Side-chain swaps in a minibinder and their predicted effects

The target was Cleavage/polyadenylation specificity factor A subunit C-terminal domain-containing protein, from the Terrabacteria group.

Target sequence: MVATGPKSSKTATNEYRISIEGNPYPHALALINPAGDNLNIKRHGFTGPLGQLLSLKYTVYDDANEKLFTVVDGGFSNMPRVALIIEHKEVAVFDYGLNRLEMKCVTNIPNYTIKGNFLFGDYDIFSQREVKLSSVVVLQCDKQSCFSIQVLDKAELAAAIGIPTAIALLRARIEEHLE

Starting binder sequence: MTYEEQFDQAMEIFKKYQPKDPEKLAEQLEPVLKNIQTDPDAPEKLLKIFKKYFPEKEARMLVDYIMGN

Every structure and change in binding described here was predicted by computation, and none was measured.

Trial 1 applied K24L+L33I+Y65F to the starting binder, and the result ranked higher and became the working design. In helix 2, binder position 24 had no lasting target contact before or after, while I33 lay against target L53 and F76 as leucine had. In helix 4, removing the tyrosine hydroxyl ended a hydrogen bond to target S55, which bonded to binder Y3 instead. No single swap could be credited.

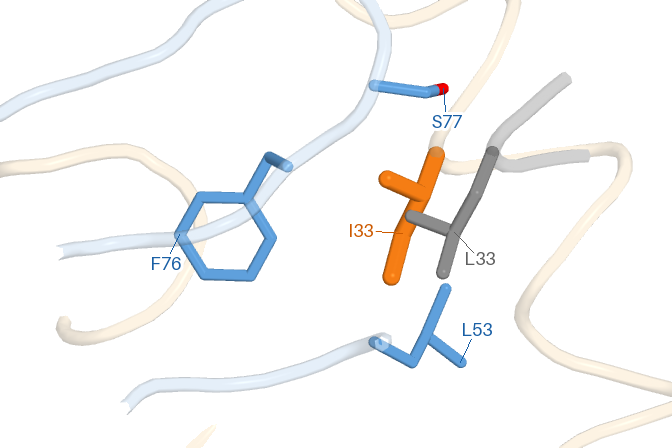
Binder swap L33I near target L53, F76 and S77, with the old side chain gray, the new one orange and target residues blue. Here and below, any dashes link polar atoms that lie close in one sampled model; only those that persist from model to model count as bonds in the text.

Trial 2, T2V+A26P+G68D, scored far below the working design and was dropped. Binder T2 had touched target E90, A26 had rested on target P49 and L50, and the G68 backbone had hydrogen-bonded to target R81. The variant could not be placed reliably on the target. Proline lacks a backbone amide hydrogen and may have disrupted helix 2, though either loop swap could also have contributed.

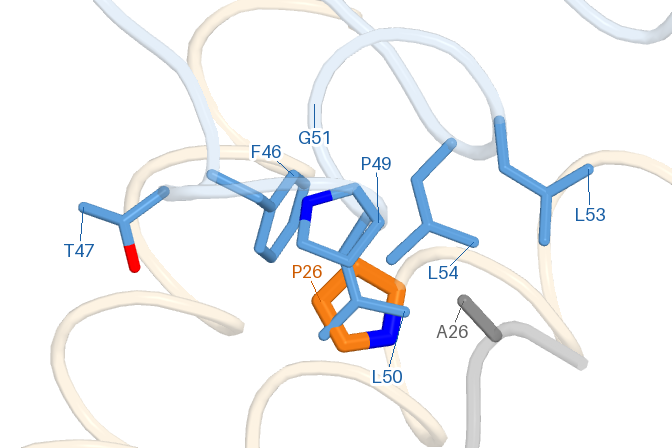
A26P overlaid on the earlier pose, with target residues including P49, L50 and L53.

In trial 3, I36L left predicted affinity essentially unchanged and was not kept. Isoleucine in this binder loop had touched target M79, and leucine reached target F76 as well. Both hydrophobic shapes seemed to fit, and the extra contact brought no evident benefit.

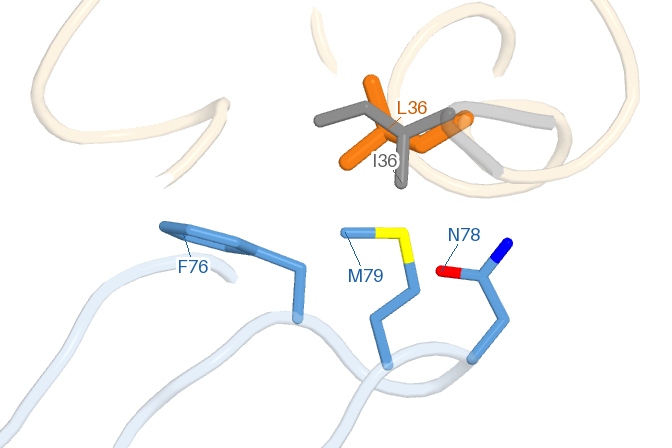
I36L beside target F76, N78 and M79.

Trial 4 made the swap F7E, which ranked far lower and was rejected. From helix 1, binder F7 had nestled among target H44, S55, L56, K57 and V72. With glutamate, no dependable binding arrangement emerged. Although target K57 offered a positive charge nearby, a carboxylate probably could not replace the ring's broad nonpolar surface and would be costly to bury.

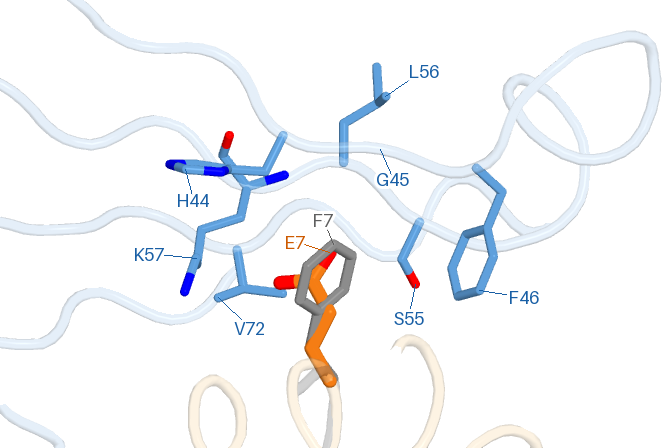
F7E overlaid on the earlier pose, among target residues including H44, S55, L56, K57 and V72.

L25I, in trial 5, scored about level with the working design, so leucine stayed. Either side chain at this binder helix 2 position leaned on target L50, suggesting that the contact tolerated a change in branching.

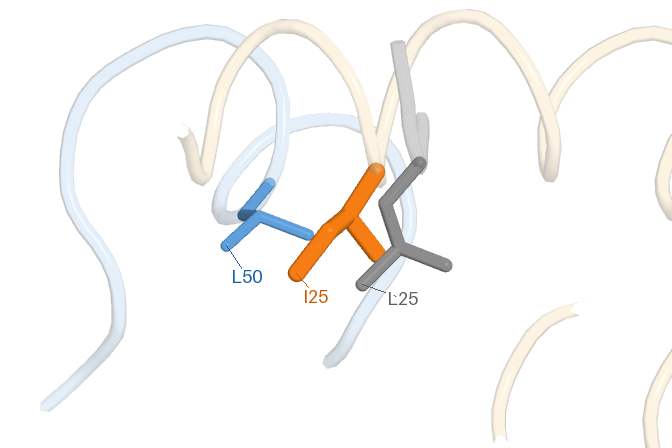
L25I next to target L50.

Trial 6 combined E4D+L25F+L29A, and predicted affinity was much lower, so the set was discarded. Binder E4 in helix 1 had formed salt bridges with target K57 and K67 and touched target T70, V72 and I85. The shorter aspartate kept only the K57 bridge and the I85 contact. In helix 2, F25 still met target L50, while position 29 shifted from target L53 to L50. Enlarging one side chain and shrinking its neighbor may have seated this helix poorly.

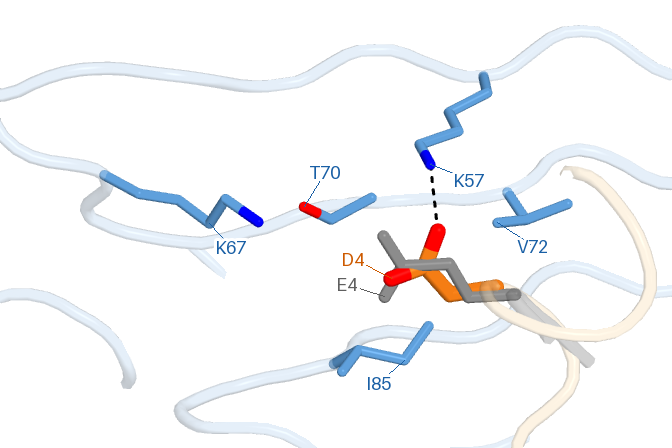
E4D with target K57, K67, T70, V72 and I85.

Trial 7, E4D+A26V+L29V, ranked about the same as the working design and was not adopted. Binder D4 touched target I85 and made neither salt bridge. V26 met target P49 and L53, and V29 stayed on target L53. Unless the valines offset a loss, those bridges were dispensable, which pointed to L25F or L29A as the likelier trouble in trial 6.

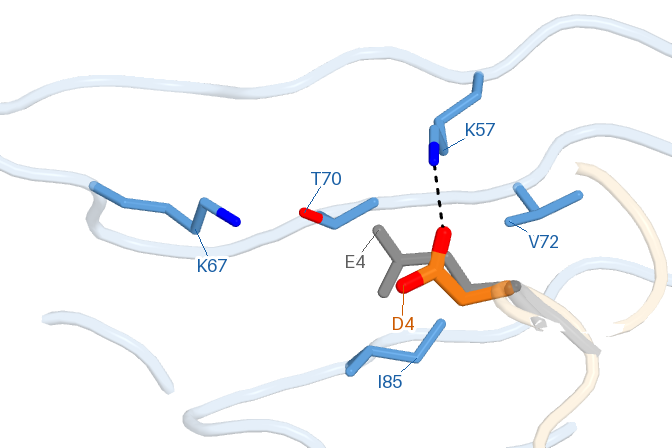
E4D shown against target K57, K67, T70, V72 and I85.

Trial 8 introduced Y3T alone, which scored above the working design and was carried forward. Early in helix 1, binder Y3 had hydrogen-bonded to target S55 and lain against target V72, G74, R81 and A83. Threonine gave up S55 and G74 but kept V72, A83 and a backbone hydrogen bond to target E90, and it added hydrogen bonds to target R81 and E90. Its methyl and hydroxyl groups probably suited a nonpolar spot edged by charges. Elsewhere, binder I36 gained target F76 and binder F65 gained target F46, so a shift in seating may also have helped.

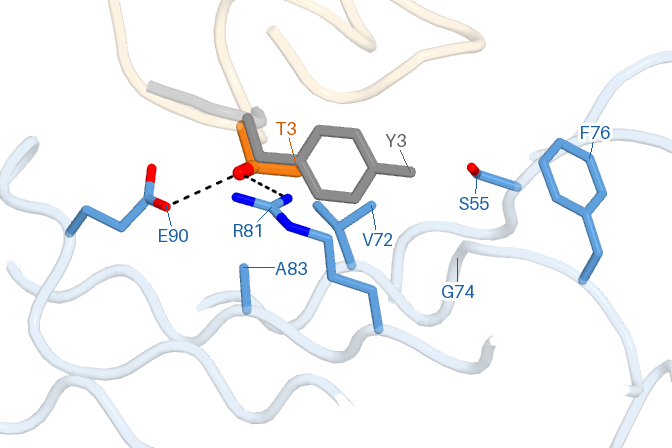
Y3T among target residues including S55, V72, R81, A83 and E90.

With F65L in trial 9, predicted affinity was far lower, and phenylalanine was retained. The binder's helix 4 ring had rested against target F46 and S55, whereas leucine held no persistent contact with the target. Binder F7 also lost target F46, and binder I36 lost target F76. Leucine apparently lacked the reach or flat face needed here.

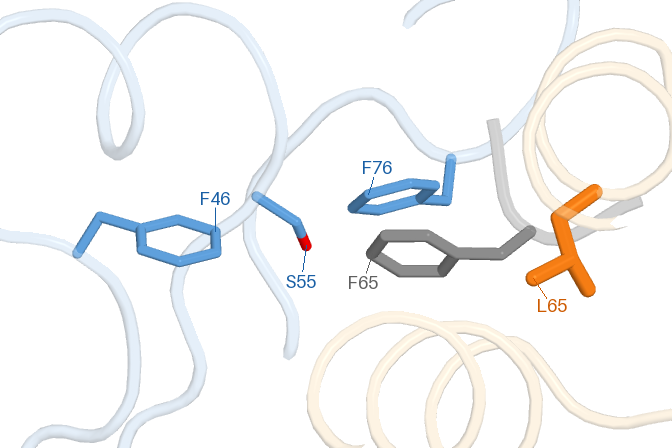
F65L near target F46, S55 and F76.

Trial 10, E30L+Q37S+I66V, ranked much lower and was set aside. Binder E30 had touched target L53, loop residue Q37 had touched target M79, and I66 in helix 4 had met target L54 and F76. The variant gave no trustworthy complex. Shortening residues 37 and 66 may have removed useful packing, but the swaps' effects could not be separated.

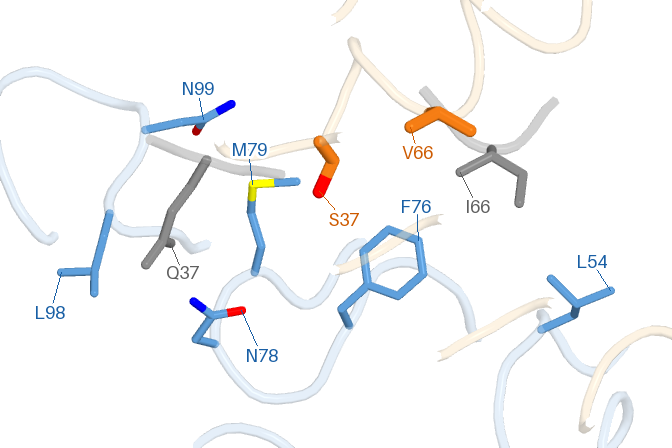
Q37S and I66V overlaid on the earlier pose, near target residues including L54, F76, N78 and M79.

In trial 11, M11L+I33L+L46I made no appreciable difference to predicted affinity and was not kept. Binder L11 held target F46 but lost G45, and binder L33 held target F76 but lost L53. Binder position 46, in helix 3, had no stable target contact either way. Together, these conservative hydrophobic exchanges seemed tolerable.

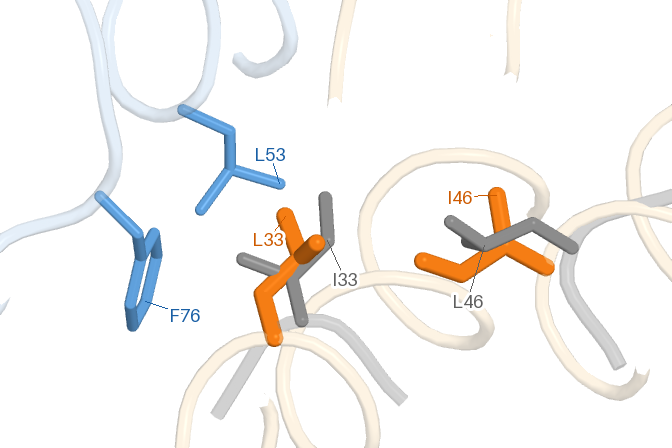
Binder swaps I33L and L46I, with target L53 and F76.

Trial 12 tested binder L46F alone, which scored far below the working design and was rejected. The leucine had made no lasting target contact, yet with phenylalanine the binder's placement became uncertain. Interface contacts did not explain this. Since isoleucine had been tolerated, the larger ring may have crowded the binder's own core.

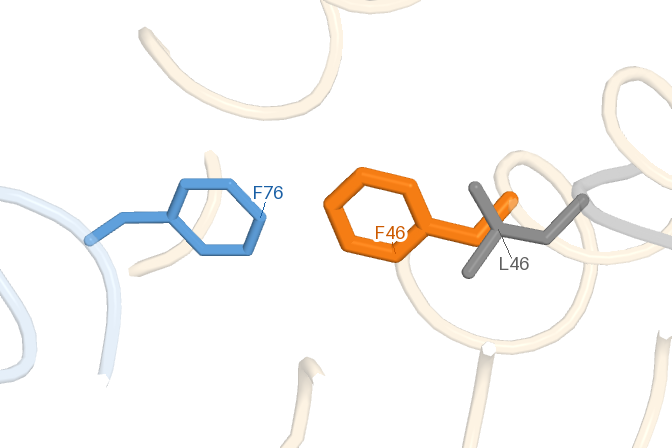
Binder swap L46F, with target F76.

Trial 13, M1L+F7L+E30R, ranked far lower and was dropped. Binder M1 had only grazed target E90, E30 had touched target L53, and F7 had contacted target H44, F46, S55, L56 and K57. No reliable complex was available for reading new contacts. Given trial 4, losing the ring was a plausible cause, although F7L was not isolated.

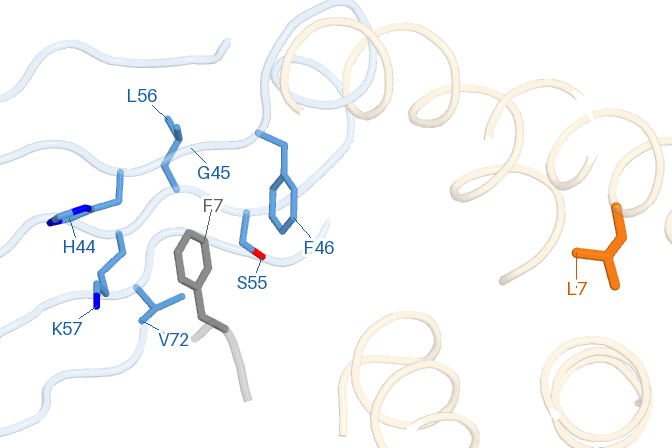
F7L overlaid on the earlier pose, among target residues including H44, F46, S55, L56 and K57.

Trial 14 brought P31A+E58D+M67Y, and predicted affinity was higher, making this the working design. Binder positions 31 and 58 stayed out of regular target contact, and Y67 in helix 4 merely brushed target R81. Elsewhere, binder T2 gained target K89, F14 gained target L54, and Q37 hydrogen-bonded to the backbone of target N78. The benefit may have been indirect, perhaps from relieving helix 2 of a proline, but no swap was tested alone.

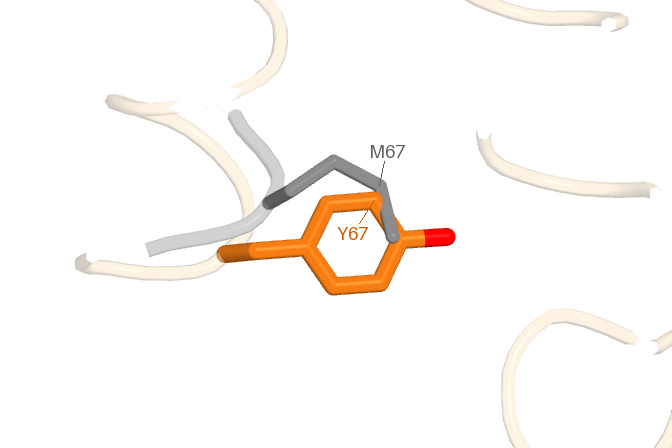
M67Y on the binder, with no target residue near enough to draw.

F14H+E23M+E30D, in trial 15, scored far below the working design and was discarded. Binder F14 in helix 1 had lain against target F46, L50 and L54. Histidine lost L54 while gaining a hydrogen bond to the backbone of target G48. Binder M23 lost target P49, and D30 grazed target Q52 rather than L53. Binder L25, L29 and I33 also lost their contacts with target L50 or L53, suggesting that a new polar bond could not repay the loosened hydrophobic packing.

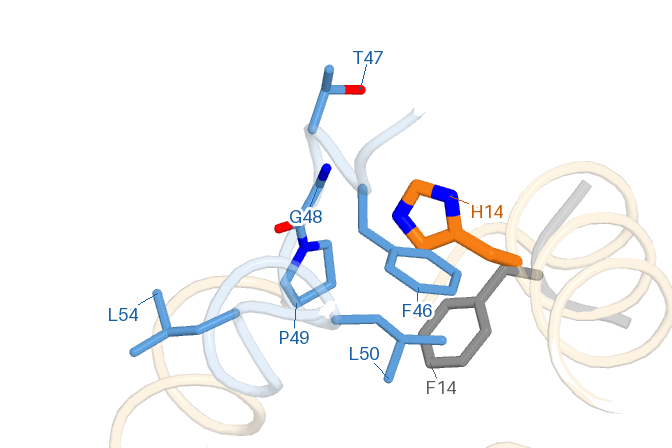
F14H near target residues including F46, G48, L50 and L54.

For trial 16, T2K+F7E+I66Q, predicted affinity was much lower, and the working design stood. Binder T2 had touched target K89 and E90, F7 had occupied its site beside target H44 and L56, and I66 had met target F76. The variant found no convincing position. F7E had been very damaging alone and may have sufficed, leaving the other swaps' effects unknown.

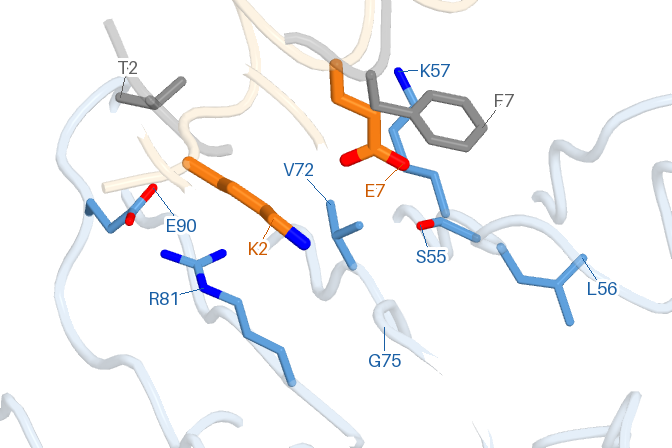
F7E and T2K overlaid on the earlier pose, with target residues including S55, L56, K57 and E90.

Trial 17, E30A+E44K+R60E, ranked roughly level with the working design and was not adopted. Binder E30 had by now only skimmed target L53, whereas alanine settled against it. The charge reversals at binder positions 44 and 60 involved no sustained target contact, which probably explained why they were tolerated.

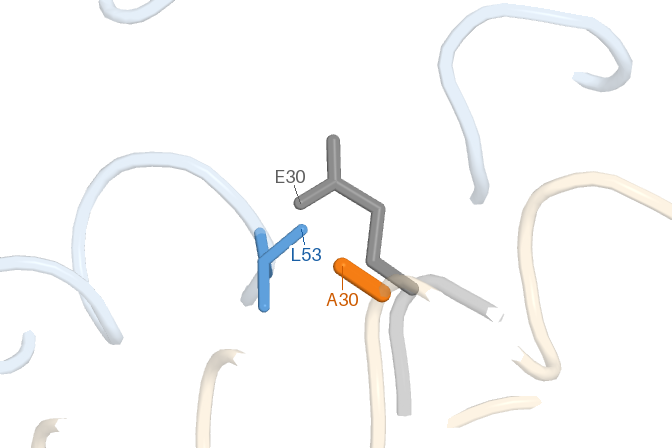
E30A beside target L53.

In trial 18, I33V+Q37M+Y67W scored below the working design and was not kept. The smaller binder V33 retained target F76 but lost L53. Binder M37, lacking glutamine's amide, gave up the hydrogen bond to the target N78 backbone and moved from target N78 and M79 to G97 and L98. W67 made no consistent target contact, and binder F65 lost target F46. Any of these changes could have contributed.

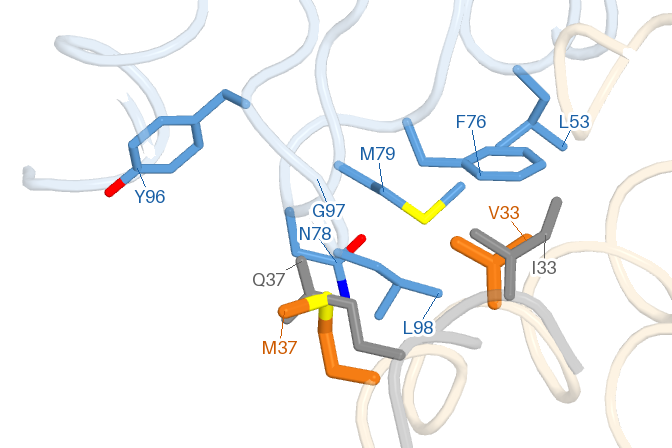
Q37M and I33V with target residues including L53, F76, N78, M79, G97 and L98.

The best design overall came from trial 14 and ranked far higher than the start. It carried Y3T+K24L+P31A+L33I+E58D+Y65F+M67Y, and its interface was predicted with confidence.

Final binder sequence: MTTEEQFDQAMEIFKKYQPKDPELLAEQLEAVIKNIQTDPDAPEKLLKIFKKYFPEKDARMLVDFIYGN

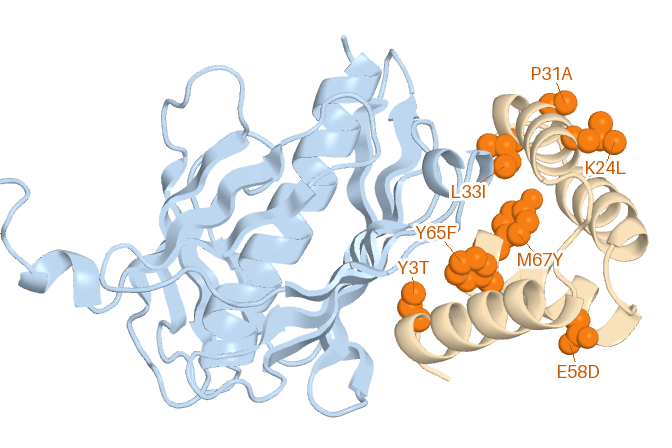
The whole final complex, with the target pale blue, the binder pale orange and side chains that differ from the start as orange spheres.

The predictions favored a hydrophobic binder face with polar contacts at its edges. Aromatic rings at binder positions 7, 14 and 65 gathered around target F46, with single swaps supporting F7 and F65. Aliphatic side chains at binder positions 25, 29 and 33 covered target L50 and L53, while binder I33, I36 and I66 met target F76. Among the polar contacts, threonine was preferred to tyrosine at binder position 3, where it bonded to target R81 and E90. Binder Q37 offered an amide to target N78, though its support came only from combined swaps. Binder E4 and D8 paired with target K57, but the salt bridges of E4 appeared negotiable.

The predictions disfavored a negative charge at binder position 7, leucine at 65 and a bulky ring at 46. Less certainly, they argued against proline within helix 2 and against combinations that loosened that helix from the target's leucines.